The starting design is a 125-residue nanobody (VHH) directed at a stage 0 sporulation protein A homolog from Lachnospiraceae, possibly a single domain of that protein. All structures and binding outcomes here come from computation, not experiment.

Target: MKKILLIDDNINFLKPLSNLLQKNFDVYMATGVKEAIQILESIHIDMICSDYFMGDGTGLDIIKKVNSLNICIPFIILSGLEDPELIQEVESCHAIFLNKTNPELLSKLCTIGYSE

Starting binder: QVQLVESGGGVVQPGRSLRLSCAASGSISEVFAMGWYRQAPGKQRELVASILVGAGEINYADSVKGRFTISRDNSKNTMYLQMNSLKPEDTAVYYCYALIIFEEPGEPPSAELYWGQGTQVTVSS

Predicted complex (target, then binder):
């Protein structure tokens, strides 16, 4: 199965989403920027799905790190807010923006993860 | 089998209020997310409000912030949308949705998406 790194500082979102994704992915969890980077440096990850706001930084901090390491994998930013400036910034970094509340969130993550 | 049934739509004057209800049929153990979308004539369906149930996160479209309030009654599998200060641009069919978690022993949980059939809200003088 493809390996997905889920990053969110709200464990009450992270854990249920992780459990649902286990049907299609080998799931790794991080609760912040620091932990996410540690995982990326030690484990091969096929796809990243990160919340935007976290206690120790943002999903954009992780994008910048991934780019500096020349890691070329799908990167999704989840947010509950559809702020046009945020969306434009995320997409200018070649990441995918998804609304955290999108009713098709799970199917979209699977489509992205298993596309060629 | 789960069915979602909306109610509370109608015709109102600008500046008035409506409260929409979305009741789920059947026995439902856990909800991952639920909320409201709306579709105006000739437009795509757009998010109005949502609840990420376990996370406790509530999200609103910018166009309704401060005017609409989403809530739920867990004991009755019912969700509500209180719509205050209604404007003509709020005219649409309002659809509720729920992403419901199903658990089977020895397997990861799964989720199924359900949509209501919609209720019309019309705001005109």
């Amino acid at each position: 199965m493809k390996k997905i790194l889920l990053i969110d500082d709200n464990i009450n979102f992270l854990k249920p989403l992780s459990n649902l994704l286990q049907k299609n992915f080998d799931v790794y969890m991080a609760t912040g920027v620091k932990e996410a980077i540690q995982i990326l440096e030690s484990i091969h990850i096929d796809m990243i799905c990160s919340d935007y706001f976290m206690g120790d930084g943002t999903g954009l901090d992780i994008i910048k790190k991934v780019n500096s390491l020349n890691i070329c994998i799908p990167f999704i930013i989840l947010s509950g807010l559809e702020d046009p400036e945020l969306i434009q910034e995320v997409e200018s970094c070649h990441a995918i923006f998804l609304n955290k509340t999108n009713p098709e969130l799970l199917s979209k993550l699977c489509t992205i993860g298993y596309s060629e | 089998q789960v069915q979602l049934v909306e109610s509370g739509g109608g015709v109102v004057q600008p500046g008035r209020s409506l409260r929409l209800s979305c009741a789920a049929s059947g026995s439902i153990s856990e909800v991952f997310a639920m909320g409201w979308y709306r579709q105006a004539p000739g437009k795509q369906r757009e998010l109005v409000a949502s609840i990420l149930v376990g996370a406790g996160e509530i999200n609103y479209a910018d166009s309704v912030k401060g005017r609409f309030t989403i809530s739920r009654d867990n004991s009755k599998n019912t969700m509500y949308l209180q719509m205050n200060s209604l404007k003509p641009e709020d005219t649409a069919v309002y659809y509720c949705y729920a992403l419901i978690i199903f658990e089977e022993p020895g397997e990861p949980p799964s989720a199924e998406l359900y949509w209501g059939q919609g209720t019309q809200v019309t705001v005109s003088s």

Numbering is sequential along each chain rather than by an antibody scheme. The binder's CDR1 sets Phe32 against a hydrophobic helical patch of target Phe13, Pro16, Leu17 and Leu20, with CDR3 alongside, reaching target Lys23. CDR2 hydrogen-bonds to target Asn10 and Thr101 and forms a salt bridge with target Lys100. Binder Tyr37, Tyr97, Leu113 and Trp115 gather around Pro103 in a target loop. Each variant is built from, and compared with, the best design so far, called the incumbent.

## Variant 1

With F32I+G54T+P108Y, the nanobody is far less likely to bind, by the model. In the incumbent, binder Phe32 covers the hydrophobic patch, Gly54 grazes target Asn12, and Pro108 rests on target Gln22 and Lys23. The variant has no reliable pose. Losing the broad aromatic ring may be costly, but the three changes cannot be separated.

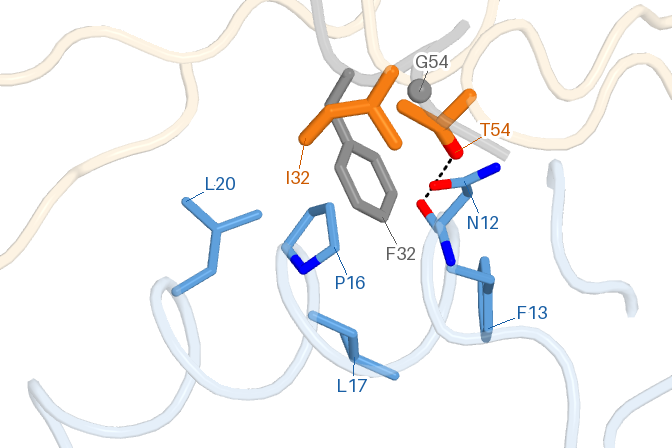
F32I and G54T near target Asn12, Phe13, Pro16, Leu17 and Leu20, with old side chains gray, new ones orange and target residues blue. Only one of the repeated predictions is pictured each time, with dashes for its possible hydrogen bonds; the text goes by what most predictions agree on, which may be fewer bonds.

## Variant 2

L99F+A111S makes binding much less likely in the model. Binder Leu99 originally skims target Pro103 and Leu106, while binder Ala111 lies against target Leu20. No dependable placement emerges afterwards, so crowding by phenylalanine and a hydroxyl beside a nonpolar surface are only possible explanations.

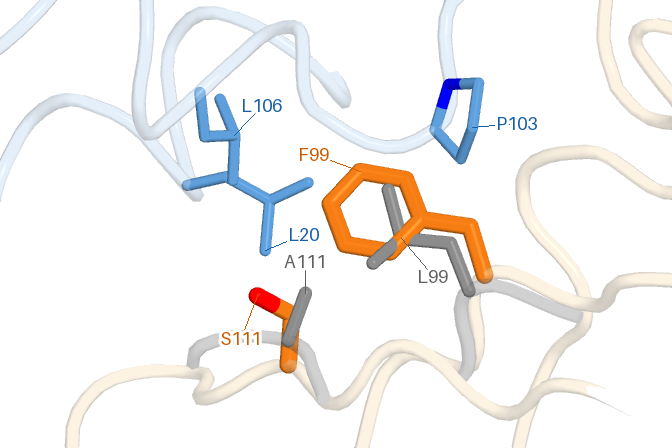
A111S and L99F with target Leu20, Pro103 and Leu106.

## Variant 3

The model rates G54P+L99Y far less likely to bind. Two marginal contacts become fuller ones, as binder Pro54 meets target Pro16 and binder Tyr99 meets target Leu106, but binder Pro109 leaves target Leu20. This exchange does not clearly explain so large a decline; proline may restrict a backbone shape that glycine allows.

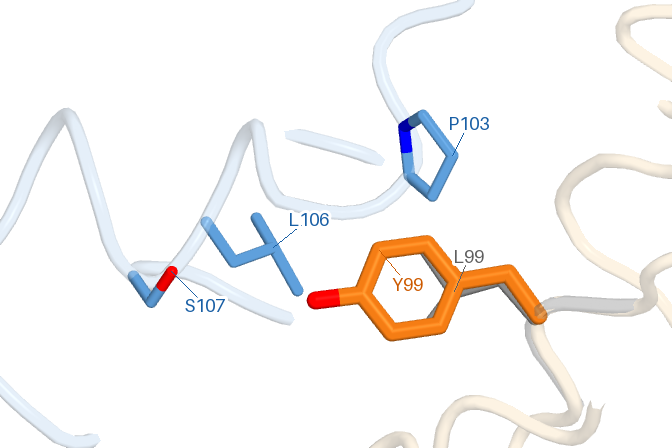
L99Y beside target Pro103, Leu106 and Ser107.

## Variant 4

F32P+P108N is predicted to be much less likely to bind. The changes replace side chains lying on the target's hydrophobic patch and on its Gln22 and Lys23, and the new pose is uncertain. Both variants lacking binder Phe32 fare poorly, suggesting that the ring matters, although both also alter position 108.

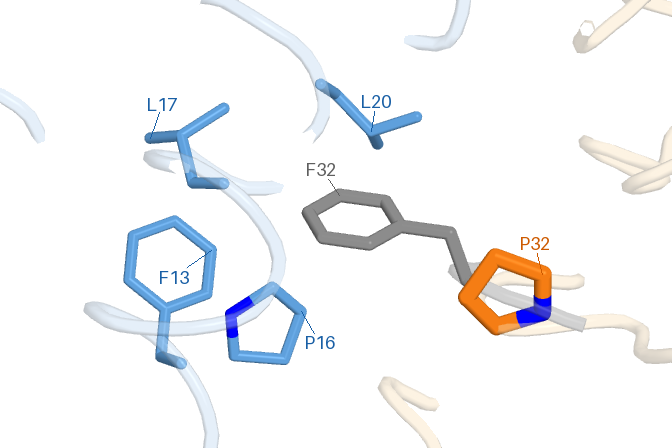
F32P, overlaid on the earlier design's pose, with target Phe13, Pro16, Leu17 and Leu20.

## Variant 5

Y97L alone leaves the design far less likely to bind, by the model. Binder Tyr97 hydrogen-bonds to the backbone of target Thr101 and lies against target Pro103. A leucine side chain cannot make that bond, but without a trustworthy pose the cause remains open. The starting design is still the incumbent.

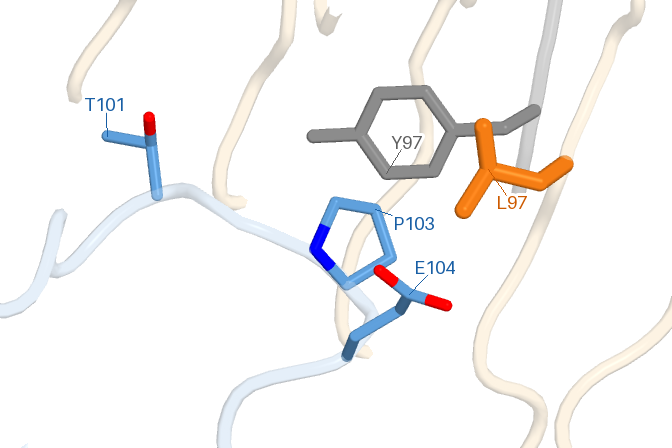
Y97L near target Thr101, Pro103 and Glu104.

## Variant 6

A55P+N59T+P108Y is more likely to bind, by the model, and becomes the incumbent. Binder Pro55, lacking an amide hydrogen, gives up alanine's backbone hydrogen bond to target Asn10, but keeps target Phe13 and adds Asn12. Binder Thr59 hydrogen-bonds to the backbone of target Gly80, where asparagine rested on Gly80 and Thr101. Binder Tyr108 retains proline's partners, while binder Ser110 loses target Lys23. A stiffer CDR2 or the new bond may help, but no change is isolated.

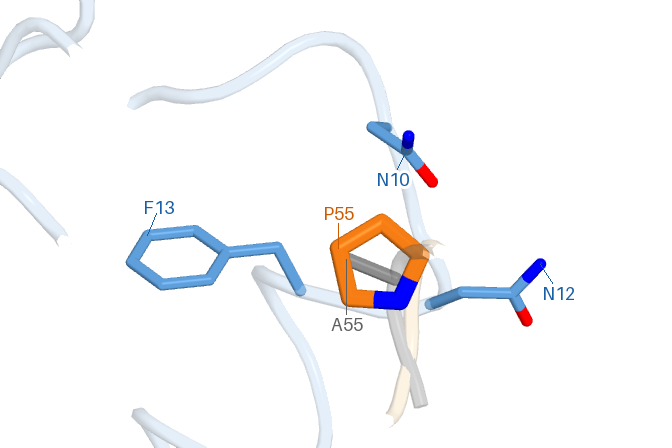
A55P with target Asn10, Asn12 and Phe13.

## Variant 7

Y108P+L113P raises the predicted likelihood of binding, and both changes are kept. The restored binder Pro108 still meets target Gln22 and Lys23, and binder Pro113 takes over leucine's contact with target Pro103. Binder Ala33 now reaches target Thr101, and binder Ser110 regains target Lys23. Because the changed positions keep their partners, the benefit may come from a more constrained CDR3.

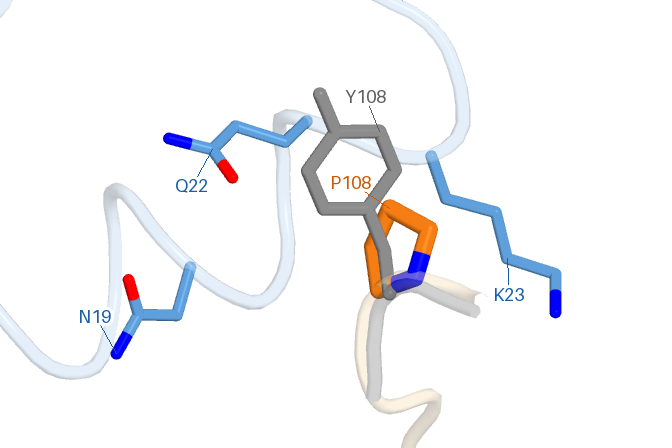
Y108P beside target Asn19, Gln22 and Lys23.

## Variant 8

With Y97G, the model finds binding more likely, giving a new incumbent. Glycine forfeits the hydrogen bond to target Thr101 and only brushes target Pro103. However, binder Leu99 settles onto target Pro103, binder Pro113 reaches target Glu104, and binder Pro55 meets target Asn10, while binder Pro108 leaves target Gln22. The tyrosine bond is thus dispensable here. Removing the side chain may let neighbors close in as leucine would not, though leucine was tried in a different background.

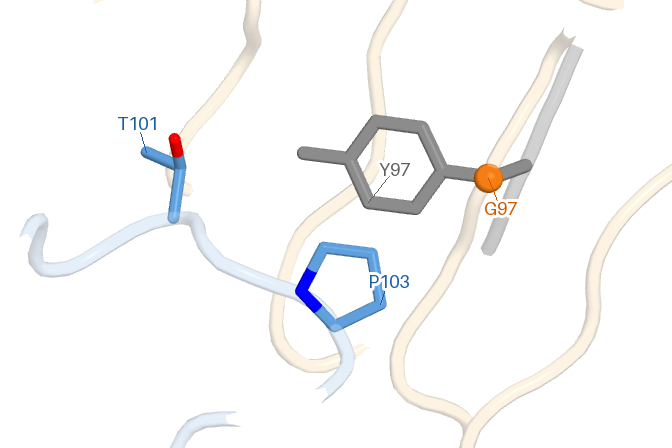
Y97G next to target Thr101 and Pro103.

## Variant 9

Binding is far less likely for A33Q+E57T+P113R, according to the model. Beforehand, binder Ala33 touches target Thr101, binder Glu57 scarcely reaches target Asn10, and binder Pro113 lies on target Pro103 and Glu104. The variant cannot be placed with confidence. Glutamine and arginine may be too bulky here, despite arginine's potential attraction to the glutamate.

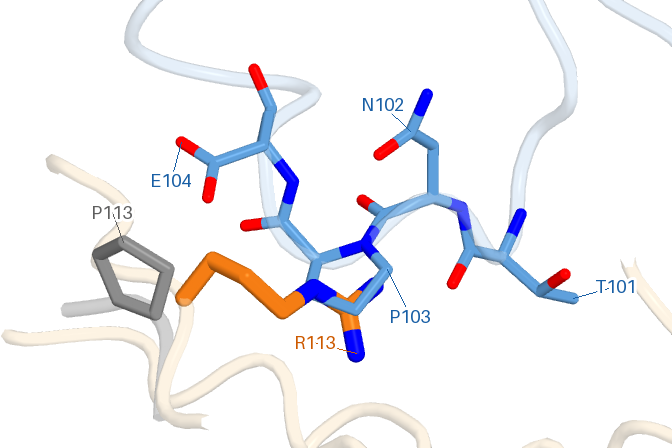
P113R, superimposed on the earlier design's pose, with target Thr101, Asn102, Pro103 and Glu104.

## Variant 10

The model judges T59N+P108G more likely to bind, and the pair is carried forward. Binder Asn59 keeps threonine's hydrogen bond and packing with target Gly80, but not its contact with Leu81. Binder Pro108 had no stable contact left, and glycine only grazes target Lys23. These contacts do not explain the gain.

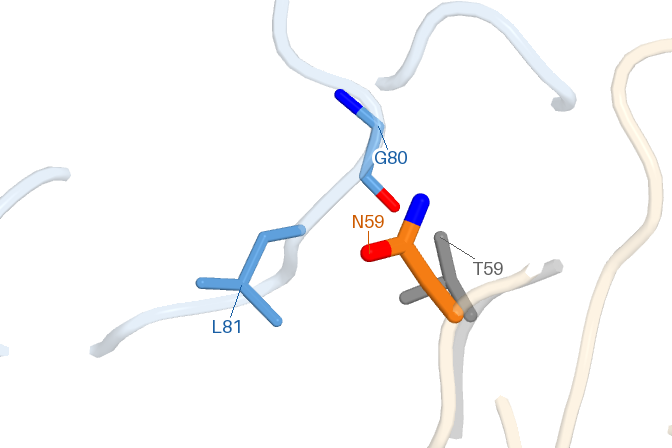
T59N beside target Gly80 and Leu81.

## Variant 11

P55A+P113L, which restores two starting residues, is much less likely to bind in the model. Binder Ala55 keeps target Asn12 and Phe13 but loses Asn10, while binder Leu113 retains target Pro103 and Glu104. Polar links return from binder Ser50 to target Thr101 and from binder Glu57 to target Asn10 and Lys100. Meanwhile, binder Ala33 and Leu47 leave target Thr101 and Glu82, respectively, and the bond to target Gly80 breaks. The regained links apparently do not compensate.

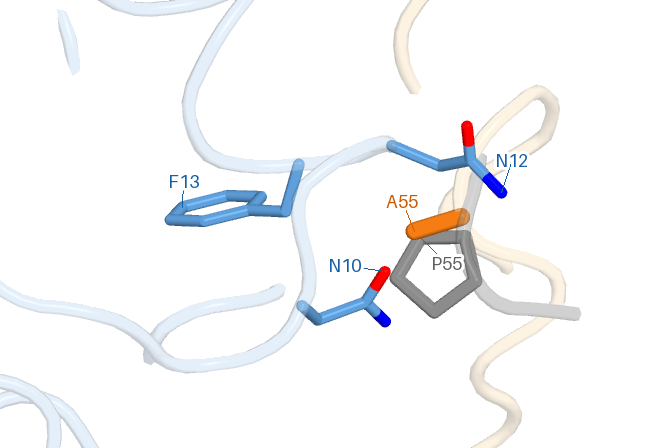
P55A near target Asn10, Asn12 and Phe13.

## Variant 12

On its own, P113L makes predicted binding far less likely. Proline's fit against target Pro103 and Glu104 gives way to an uncertain pose. This isolates binder Pro113 as important, perhaps because its ring fixes the CDR3 backbone. Leucine was accommodated in the starting design, so the need may depend on the surrounding residues.

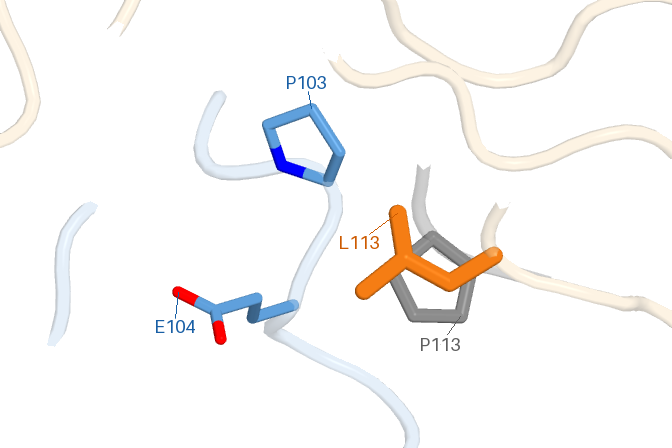
P113L with target Pro103 and Glu104.

## Variant 13

By the model, S50I+I101T is far less likely to bind. In the incumbent, binder Ser50 sits against target Thr101, and binder Ile101 against target Leu20. No convincing pose results. Added bulk at the first site or reduced hydrophobic surface at the second could be responsible.

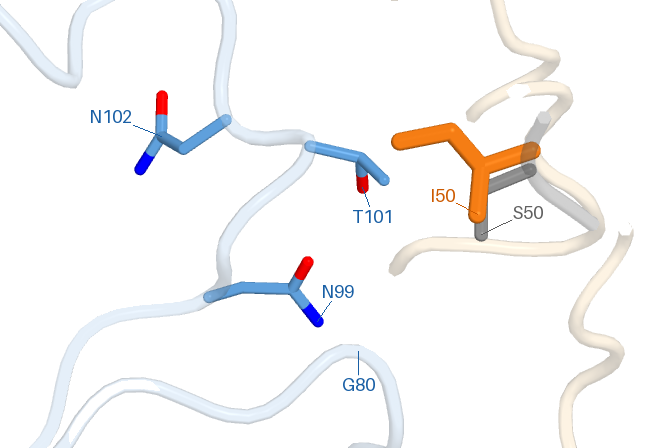
S50I, laid over the earlier design's pose, with target Gly80, Asn99, Thr101 and Asn102.

## Variant 14

G97Y+P113N sharply lowers the modelled likelihood of binding. Unlike glycine, binder Tyr97 hydrogen-bonds to target Thr101 and packs against it and Pro103. Binder Asn113 bonds to the backbone of target Pro103 but lacks proline's contact with Glu104. Binder Leu99 also loses target Pro103, and binder Trp115 loses its hydrogen bond to target Glu104. The new bonds seem not to repay the disturbed fit.

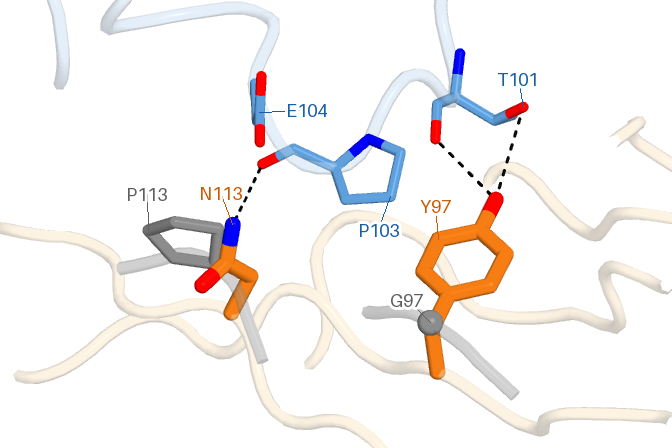
P113N and G97Y beside target Thr101, Pro103 and Glu104.

## Variant 15

For L52Q+P55H, the model makes binding much less likely. Binder Leu52 had bridged target Phe13, Lys100 and Thr101, with binder Pro55 against target Asn10, Asn12 and Phe13. The variant's placement is unresolved, but more polar side chains plausibly suit the target's phenylalanine ring less well.

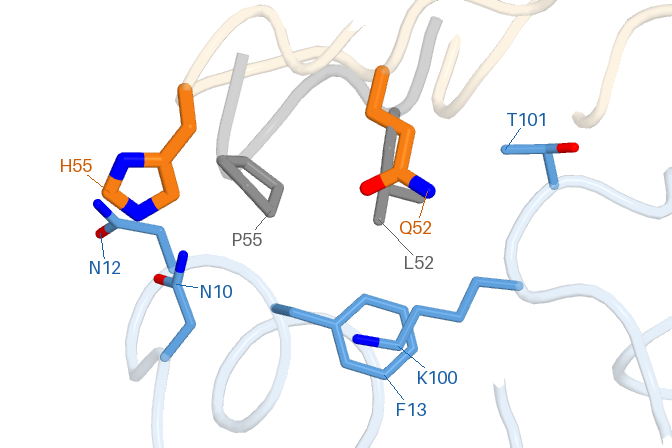
L52Q and P55H, overlaid on the earlier design's pose, with target Asn10, Asn12, Phe13, Lys100 and Thr101.

## The final design and the target's preferences

Variant 10 is the best overall, differing from the start by A55P+Y97G+P108G+L113P. By the model, it is far more likely to bind than the starting design, and its interface is confidently predicted.

Final binder: QVQLVESGGGVVQPGRSLRLSCAASGSISEVFAMGWYRQAPGKQRELVASILVGPGEINYADSVKGRFTISRDNSKNTMYLQMNSLKPEDTAVYYCGALIIFEEPGEGPSAEPYWGQGTQVTVSS

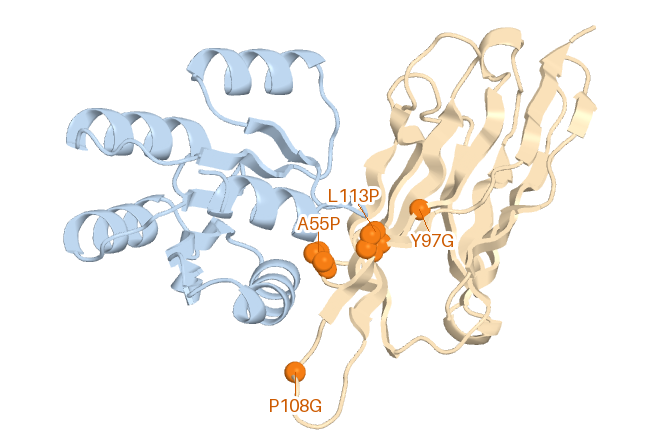
The final complex, with the target pale blue, the binder pale orange and side chains that differ from the start as orange spheres.

The predictions favor nonpolar cover for the target's helical face from Phe13 to Leu20, supplied by the binder's aromatic Phe32 together with Leu52, Pro55, Ile101, Pro109 and Ala111. Around target Pro103 and Glu104, they favor binder Gly97 and rigid Pro113, the two choices supported by single changes, flanked by Tyr37, Leu99 and Trp115. Small binder residues at 33 and 50 fit against target Thr101, and a hydrogen-bond donor at binder position 59 reaches the backbone of target Gly80.

In this final setting, the predictions discourage replacing binder Pro113. Less certainly, because the changes came in groups, they also discourage removing the binder's Phe32 ring, enlarging its residues 33, 50, 54, 97 or 99, and making its hydrophobic contacts polar. Extra hydrogen bonds are not favored when they come at the expense of the surrounding fit.